A minibinder along the edge of FabG

The surface this binder covers is an exposed beta strand flanked by helices, with hydrophobic side chains near the middle and charged ones around the rim. It belongs to FabG, the 3-oxoacyl-[acyl-carrier-protein] reductase.

The target's sequence: MTEAAARSERGVALVTGGARRIGRAICLKLAQAGFDVAIHHHASGDDARTLADEIGGLGRRACLLQADLTDEARVRALIPAAVEALGPVSVLVNNASVFEDDRIGALTRDSWDLHLDTNLRAPIVLAEALAAQAVEGAVVNLLDQKVLKPDPRFFSYSLSRNGLWWATQTLAQALAPGIRVNGVGPGPTLPSIHQTPEEFAAEARATLLETPGSPEAVAEAVLWLIDARMVTGQMIAVDGGQHLAWRTPDIQE

The starting minibinder, 67 residues long: MEKKYPFDVAEEIIKDYPEDFGGSEPIAVEVLPDDKIRITYKKGKKKLKPIVKADKKTGEYEILKIE

Backbone model:
Amino acid sequence: MTEAAARSERGVALVTGGARRIGRAICLKLAQAGFDVAIHHHASGDDARTLADEIGGLGRRACLLQADLTDEARVRALIPAAVEALGPVSVLVNNASVFEDDRIGALTRDSWDLHLDTNLRAPIVLAEALAAQAVEGAVVNLLDQKVLKPDPRFFSYSLSRNGLWWATQTLAQALAPGIRVNGVGPGPTLPSIHQTPEEFAAEARATLLETPGSPEAVAEAVLWLIDARMVTGQMIAVDGGQHLAWRTPDIQE
Amino acid sequence: MEKKYPFDVAEEIIKDYPEDFGGSEPIAVEVLPDDKIRITYKKGKKKLKPIVKADKKTGEYEILKIE
Repeated sequence: MTEAAARSERGVALVTGGARRIGRAICLKLAQAGFDVAIHHHASGDDARTLADEIGGLGRRACLLQADLTDEARVRALIPAAVEALGPVSVLVNNASVFEDDRIGALTRDSWDLHLDTNLRAPIVLAEALAAQAVEGAVVNLLDQKVLKPDPRFFSYSLSRNGLWWATQTLAQALAPGIRVNGVGPGPTLPSIHQTPEEFAAEARATLLETPGSPEAVAEAVLWLIDARMVTGQMIAVDGGQHLAWRTPDIQE
Repeated sequence: MEKKYPFDVAEEIIKDYPEDFGGSEPIAVEVLPDDKIRITYKKGKKKLKPIVKADKKTGEYEILKIE
């Protein structure tokens, strides 16, 4: 494989929340697959630069984009900025998210707006901006296994993830045939800010496969969906079967 | 007051060179070999893309050229 072929192989991918955790693994997987990567972050500039250096070591280009995803003007500017730095963007991975607990009886405008702006509105605005380039492409939305098995905790967060699942399907309809749109629903992958290590381990052991996922397993599913030319409007749960848990108190054995 | 490299360098350039970069916004930073970055600044419809050599620990920088 020549140096020129490697540089032009796959195009440019924008990954939101790309500097850490699952986003970092996705960026690395895409770079290894031949993409140049636009790394979006809000407040993780040092991690983003370290990741960009690592991508450079793989022979790919990287750029850094900083934005608060609740600021819609900044969100609308992300695809144009990536294009200015690296060229046309063919892949969008909506990975950035916020995850705060709120409950019926104690919902606030702030937690509602935070989840809907960051987890739902920004991904949709970015998908529109991707489509406005009039190039063929793919969108992968990071969802949550909770989309497949609701519960009343984390109410507006869960609403935002269900909204994005609905939008994954309807964006797939609206943007066909040029752009495919799919989702990945992780389960317990890395501890959240709301968990002790013990709570995370217990959650992971309670899945059907009895083990946590990994950022790498999520990244593999993302890349698979980018390459799966007959797949649009679908979601793959990478959750160890968490959403299929069935041993409830009413089942007596 | 945690530095958020490389956008802290981009903001410092605006402060240090207001004649050239005043009123502009850094919108992207491309990472280049040899500790260089290309910063894209936008001011209305105009764009400036200085190539900068920057120490990620200190934030000290040198503008090498503007594209």

Every structure and binding effect here is predicted by a model, and none is an experimental finding. Each mutant carries swaps in the binder and is compared with the incumbent, the best design so far, from which it is made.

Consider Val29Ile with Lys47Ile: does binding to the target drop? No, it is predicted to climb, and this mutant becomes the incumbent. Position 29, on the binder's first strand, keeps its backbone hydrogen bond with the target's Leu64. Position 47, on the third strand, gives up a salt bridge to the target's Glu84 but still rests against it. That bridge seems dispensable, though the contacts don't reveal which swap helps.

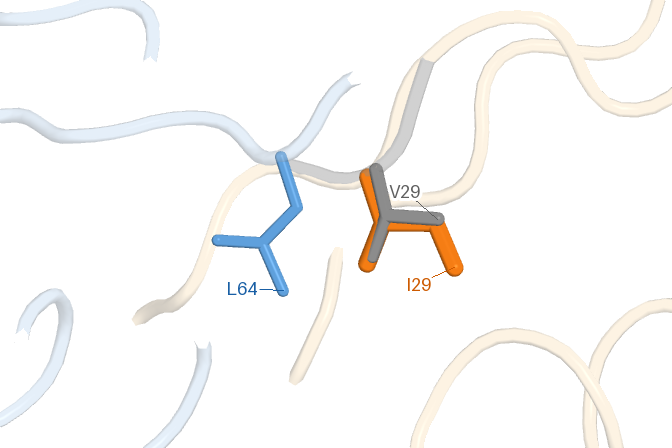
Val29Ile beside the target's Leu64, with the old side chain gray, the new one orange and the target blue. These views use one predicted model apiece and draw its polar contacts as dashes; the description keeps to bonds found in a majority of the models.

With Glu25Trp, Ile29Lys, Glu30Trp and Lys49His, does the binder become less sticky? Yes, far less sticky by prediction, and the incumbent stays. The original residues touch the target's Arg74, Leu64, Leu86 and Glu84, respectively, whereas the mutant cannot be placed reliably. Three swaps fall on the strand that pairs with FabG and may disrupt it, but none can be blamed alone.

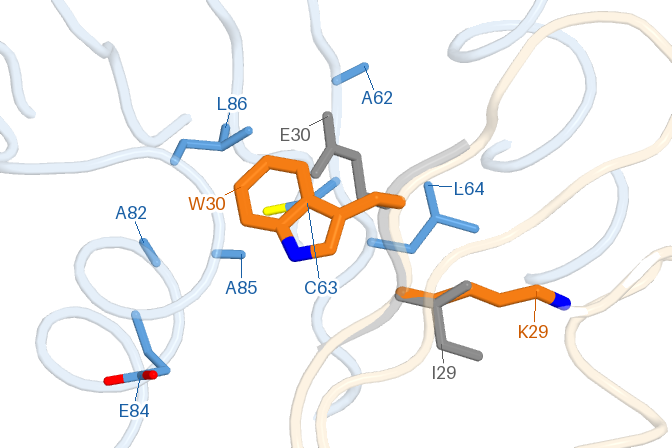
Glu30Trp and Ile29Lys, laid onto the earlier design's pose, near the target's Ala62, Leu64, Ala85 and Leu86.

Would trading the incumbent for Glu2Lys improve our hit? No, the model calls it a lateral change, and it is not kept. Neither side chain makes lasting contact with FabG from this loop at the start of the binder, which probably explains why reversing the charge matters little.

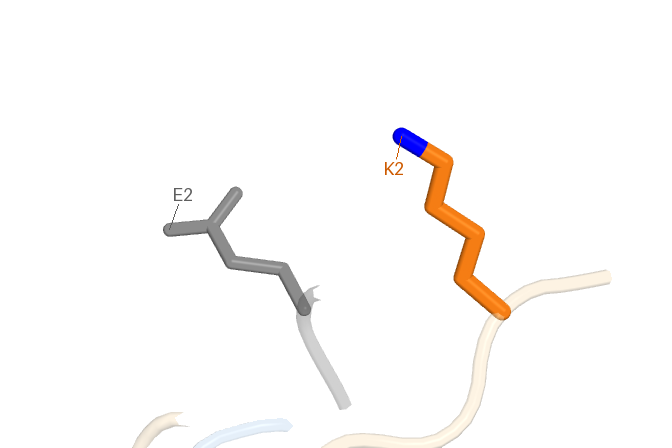
Glu2Lys, with the old binder laid onto the new pose and no target residue close enough to draw.

What does Lys57Glu do to binding strength? Predicted strength is essentially unaffected, so the incumbent stands. This is another charge reversal in a binder loop that has no steady hold on the target before or after.

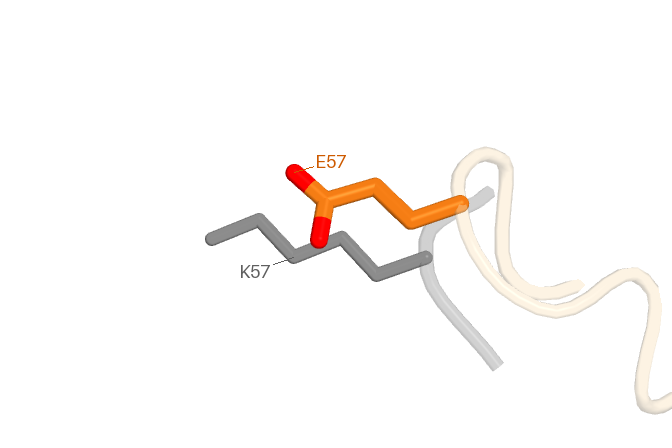
Lys57Glu, with no target residue near enough to show.

Would Ala28Phe be a step backward? Yes, predicted binding worsens sharply, and the swap is dropped. The small alanine on the binder's first strand only grazes the target's Leu64, Leu65, Ala81 and Ala85. With phenylalanine the binder adopts a different pose, and the ring lies against the target's Arg49, Ala52, Asp53, Ala62 and Leu64. The likely reading is that the original space cannot hold a ring, so the new contacts come at the cost of the overall fit.

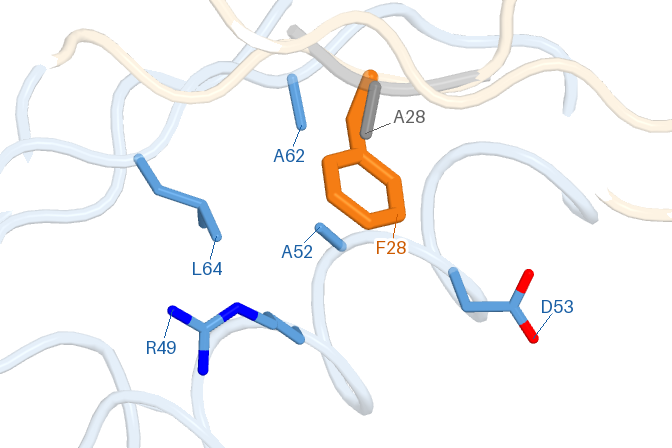
Ala28Phe, with the old binder laid onto the new pose, among the target's Arg49, Ala52, Asp53, Ala62 and Leu64.

Take Pro6Glu: does binding drop? No, it climbs in the model, giving a new incumbent. Proline, in the binder's first helix, leans on the target's Leu64. Glutamate preserves that contact and also lies along the target's Arg49, forming a salt bridge that plausibly explains the gain. Elsewhere, the binder's Ala28 settles against the target's Ala81, while the binder's Tyr5 comes off that arginine.

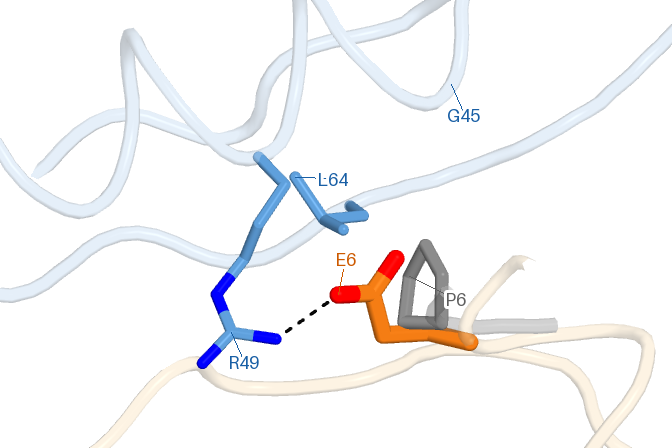
Pro6Glu with the target's Gly45, Arg49 and Leu64.

Do Asp20Ile and Ala54Tyr make the binder less sticky? No, it is predicted to become stickier, and both carry forward. Loop position 20 has no steady target contact either way. On the binder's fourth strand, Tyr54 just brushes the target's Arg49, where alanine had no lasting contact. So light a touch doesn't explain the gain, and neither swap is tested alone.

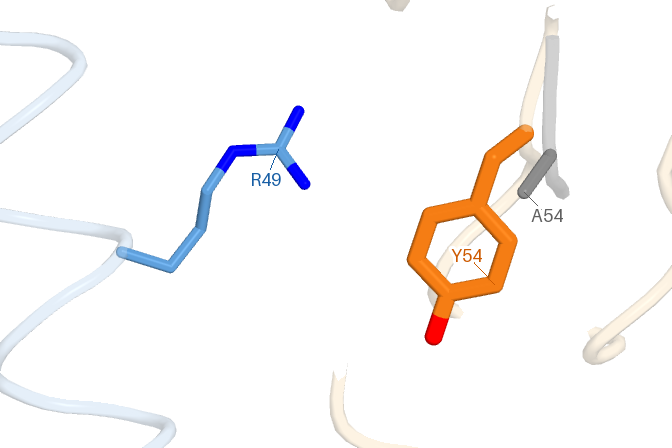
Ala54Tyr beside the target's Arg49.

Would adopting Tyr5Leu and Lys56Ala improve our hit? No, the predicted move is sideways, and neither is kept. Leucine covers the target's Gly45 and Asp46 just as tyrosine does, while alanine loses lysine's faint contact with the target's Arg49 and Asp53. Neither original loop side chain appears essential.

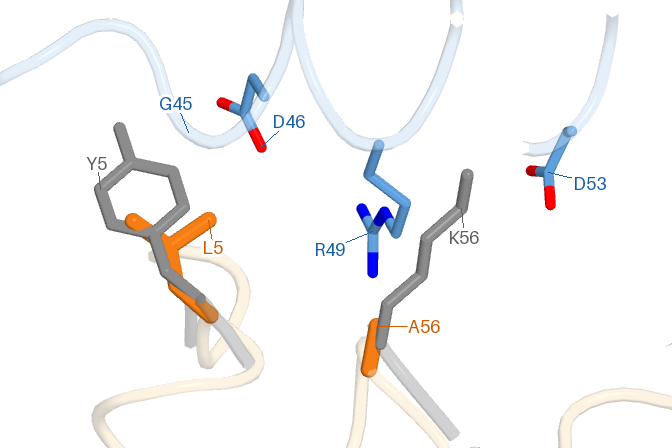
Tyr5Leu and Lys56Ala with the target's Gly45, Asp46, Arg49 and Asp53.

How does Pro33Asp affect binding strength? Computed strength decreases, so proline stays. It has no steady target contact from its place on the first strand, whereas aspartate grazes the target's Asp53. The binder's Asp34 now also sits near that acid, and its Lys56 near the target's Arg49. Repulsion between like charges may contribute in this setting.

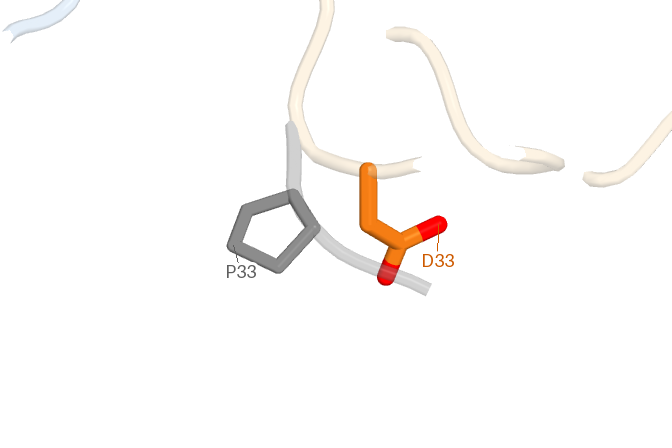
Pro33Asp, with no target residue close enough to draw.

Would Tyr5Gly, Ile13Val, Glu25Asp and Thr40Val together be a step backward? No, they are a predicted step forward, and all four join the incumbent. On the binder's second strand, Thr40 touches the target's Glu84, while valine meets the target's Ala85, a natural hydrophobic match. The shorter Asp25 retains the salt bridge to the target's Arg74. Gly5 abandons the target's Gly45 and Asp46, and helix position 13 has no steady contact either way.

Meanwhile, the binder's Lys49 stops pressing on the target's Glu84, and its Lys56 approaches the like-charged Arg49 of FabG. The valine at 40 is an appealing explanation, but the credit belongs to the group.

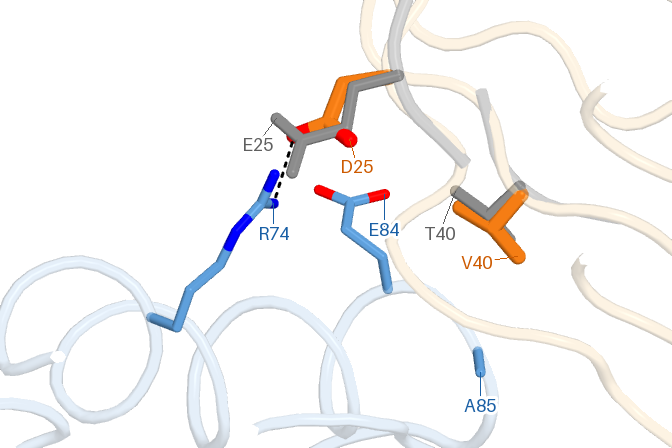
Thr40Val and Glu25Asp with the target's Arg74, Glu84 and Ala85.

Judge Glu6Asp, Asp25Tyr, Ala28Trp and Lys56Arg: does binding drop? Yes, the prediction drops steeply, and the mutant is discarded. In the incumbent, positions 6, 25 and 56 form salt bridges with the target's Arg49, Arg74 and Asp53, and Ala28 nestles against the target's Ala81. The mutant finds no convincing way to dock. Crowding at 28 would echo the phenylalanine result, though the other swaps could contribute.

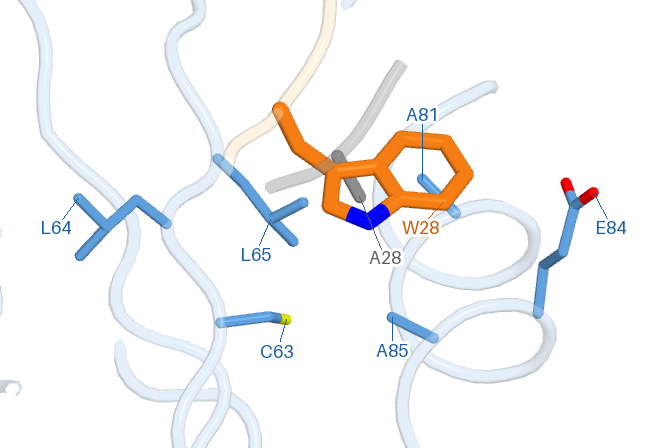
Ala28Trp with the target's Cys63, Leu64, Leu65, Ala81, Glu84 and Ala85.

With Glu6Asn, Phe7Trp, Asp25Glu and Ile47Lys, is the binder less sticky? Yes, it is expected to be less sticky, and the incumbent holds. Neutral Asn6 loses the salt bridge and only skims the target's Arg49 and Leu64. Its helix neighbor Trp7 keeps the target's Leu65 and Gln66 but loses Leu64. Glu25 scarcely meets the target's Arg74, and Lys47 touches the target's Glu84 without regaining its bridge. A looser grip by the helix is plausible, but is not isolated here.

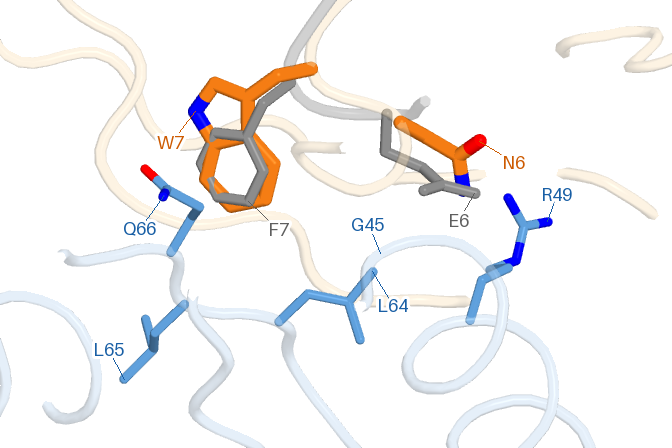
Phe7Trp and Glu6Asn with the target's Gly45, Arg49, Leu64, Leu65 and Gln66.

Would Met1Ser with Pro33Asp improve our hit? No, this is computed as a lateral change and is left behind. Position 1 has no stable target contact in either form. This time the binder's Asp33 and Asp34 gain backbone hydrogen bonds to the target's Arg49, and its Tyr54 bonds to that arginine too. These may offset Asp34's closeness to the target's Asp53, suggesting that the effect of Pro33Asp depends on the surrounding sequence.

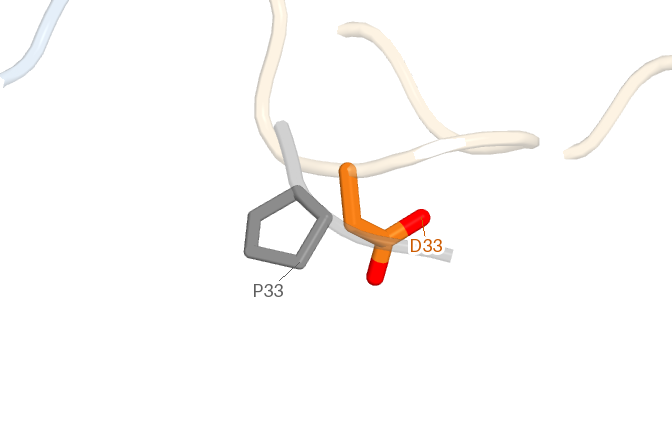
Pro33Asp, with no target residue within drawing range.

What is the impact of Val31Arg and Ile47Arg? Predicted binding strength decreases greatly, and both are rejected. The binder's Val31 fits against the target's Arg49, Ala52 and Leu64 while pairing backbones with Ala62, and its Ile47 rests on the target's Glu84. With the arginines, no dependable pose emerges. A long positive side chain at 31 seems ill suited to a snug spot beside another arginine, although the two swaps cannot be separated.

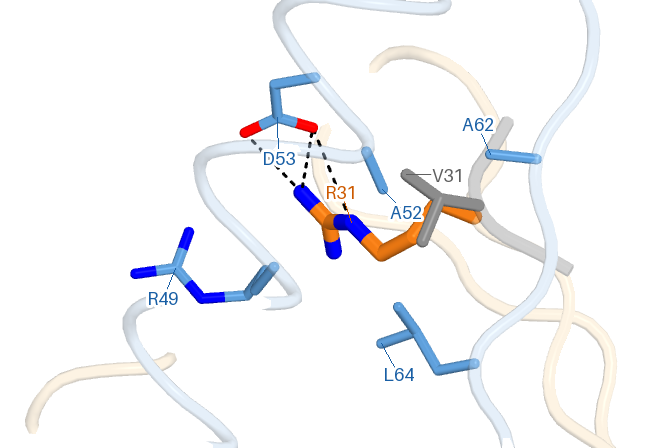
Val31Arg with the target's Arg49, Ala52, Asp53, Ala62 and Leu64.

Would Ile37Val with Lys56Pro be a step backward? No, the prediction is more like standing still, and the incumbent remains. Second-strand position 37 brushes the target's Arg49 either way. Proline loses Lys56's salt bridge with the target's Asp53, but also ends its contact with the like-charged Arg49, so the effects may cancel.

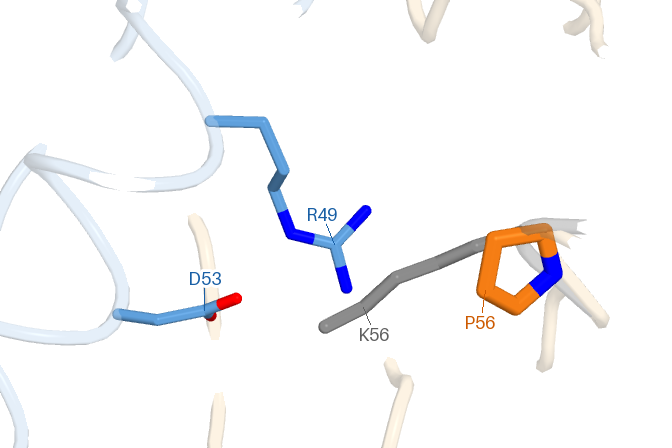
Lys56Pro with the target's Arg49 and Asp53.

The best design overall carries Tyr5Gly, Pro6Glu, Ile13Val, Asp20Ile, Glu25Asp, Val29Ile, Thr40Val, Lys47Ile and Ala54Tyr. It is predicted to bind far better than the start, with a confidently modelled interface.

Its sequence: MEKKGEFDVAEEVIKDYPEIFGGSDPIAIEVLPDDKIRIVYKKGKKILKPIVKYDKKTGEYEILKIE

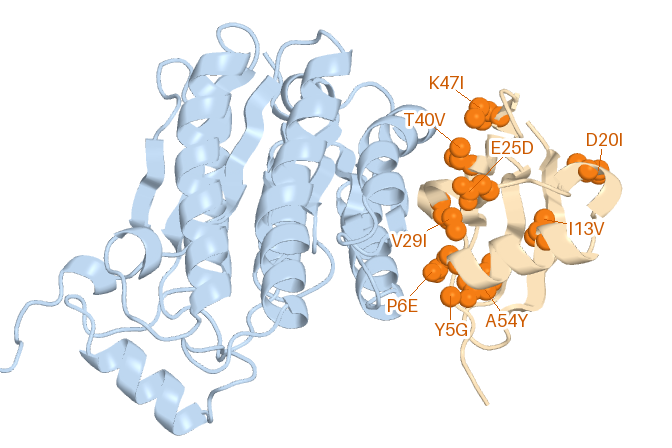
The whole final complex, with the target pale blue, the binder pale orange and side chains that differ from the start as orange spheres.

What does FabG want from a binder? The predictions favor a strand that pairs with its own, through backbone hydrogen bonds from binder positions 29 and 31 to the target's Leu64 and Ala62. Around it they favor nonpolar side chains that fit: a small alanine at 28, isoleucines at 27, 29 and 47, valines at 31 and 40, and phenylalanine at 7. Of these, only position 28 is tested alone.

At the rim, they favor glutamate at binder position 6 facing the target's Arg49, the clearest single gain. The best design also sets acids at 25 and 30 against the target's Arg74 and Arg61. Binder loop positions 1, 2, 5, 56 and 57 look tolerant. The predictions argue against bulk at 28 above all and, less certainly, against large aromatic or positive replacements along the pairing strand and uncompensated acids near the target's Asp53.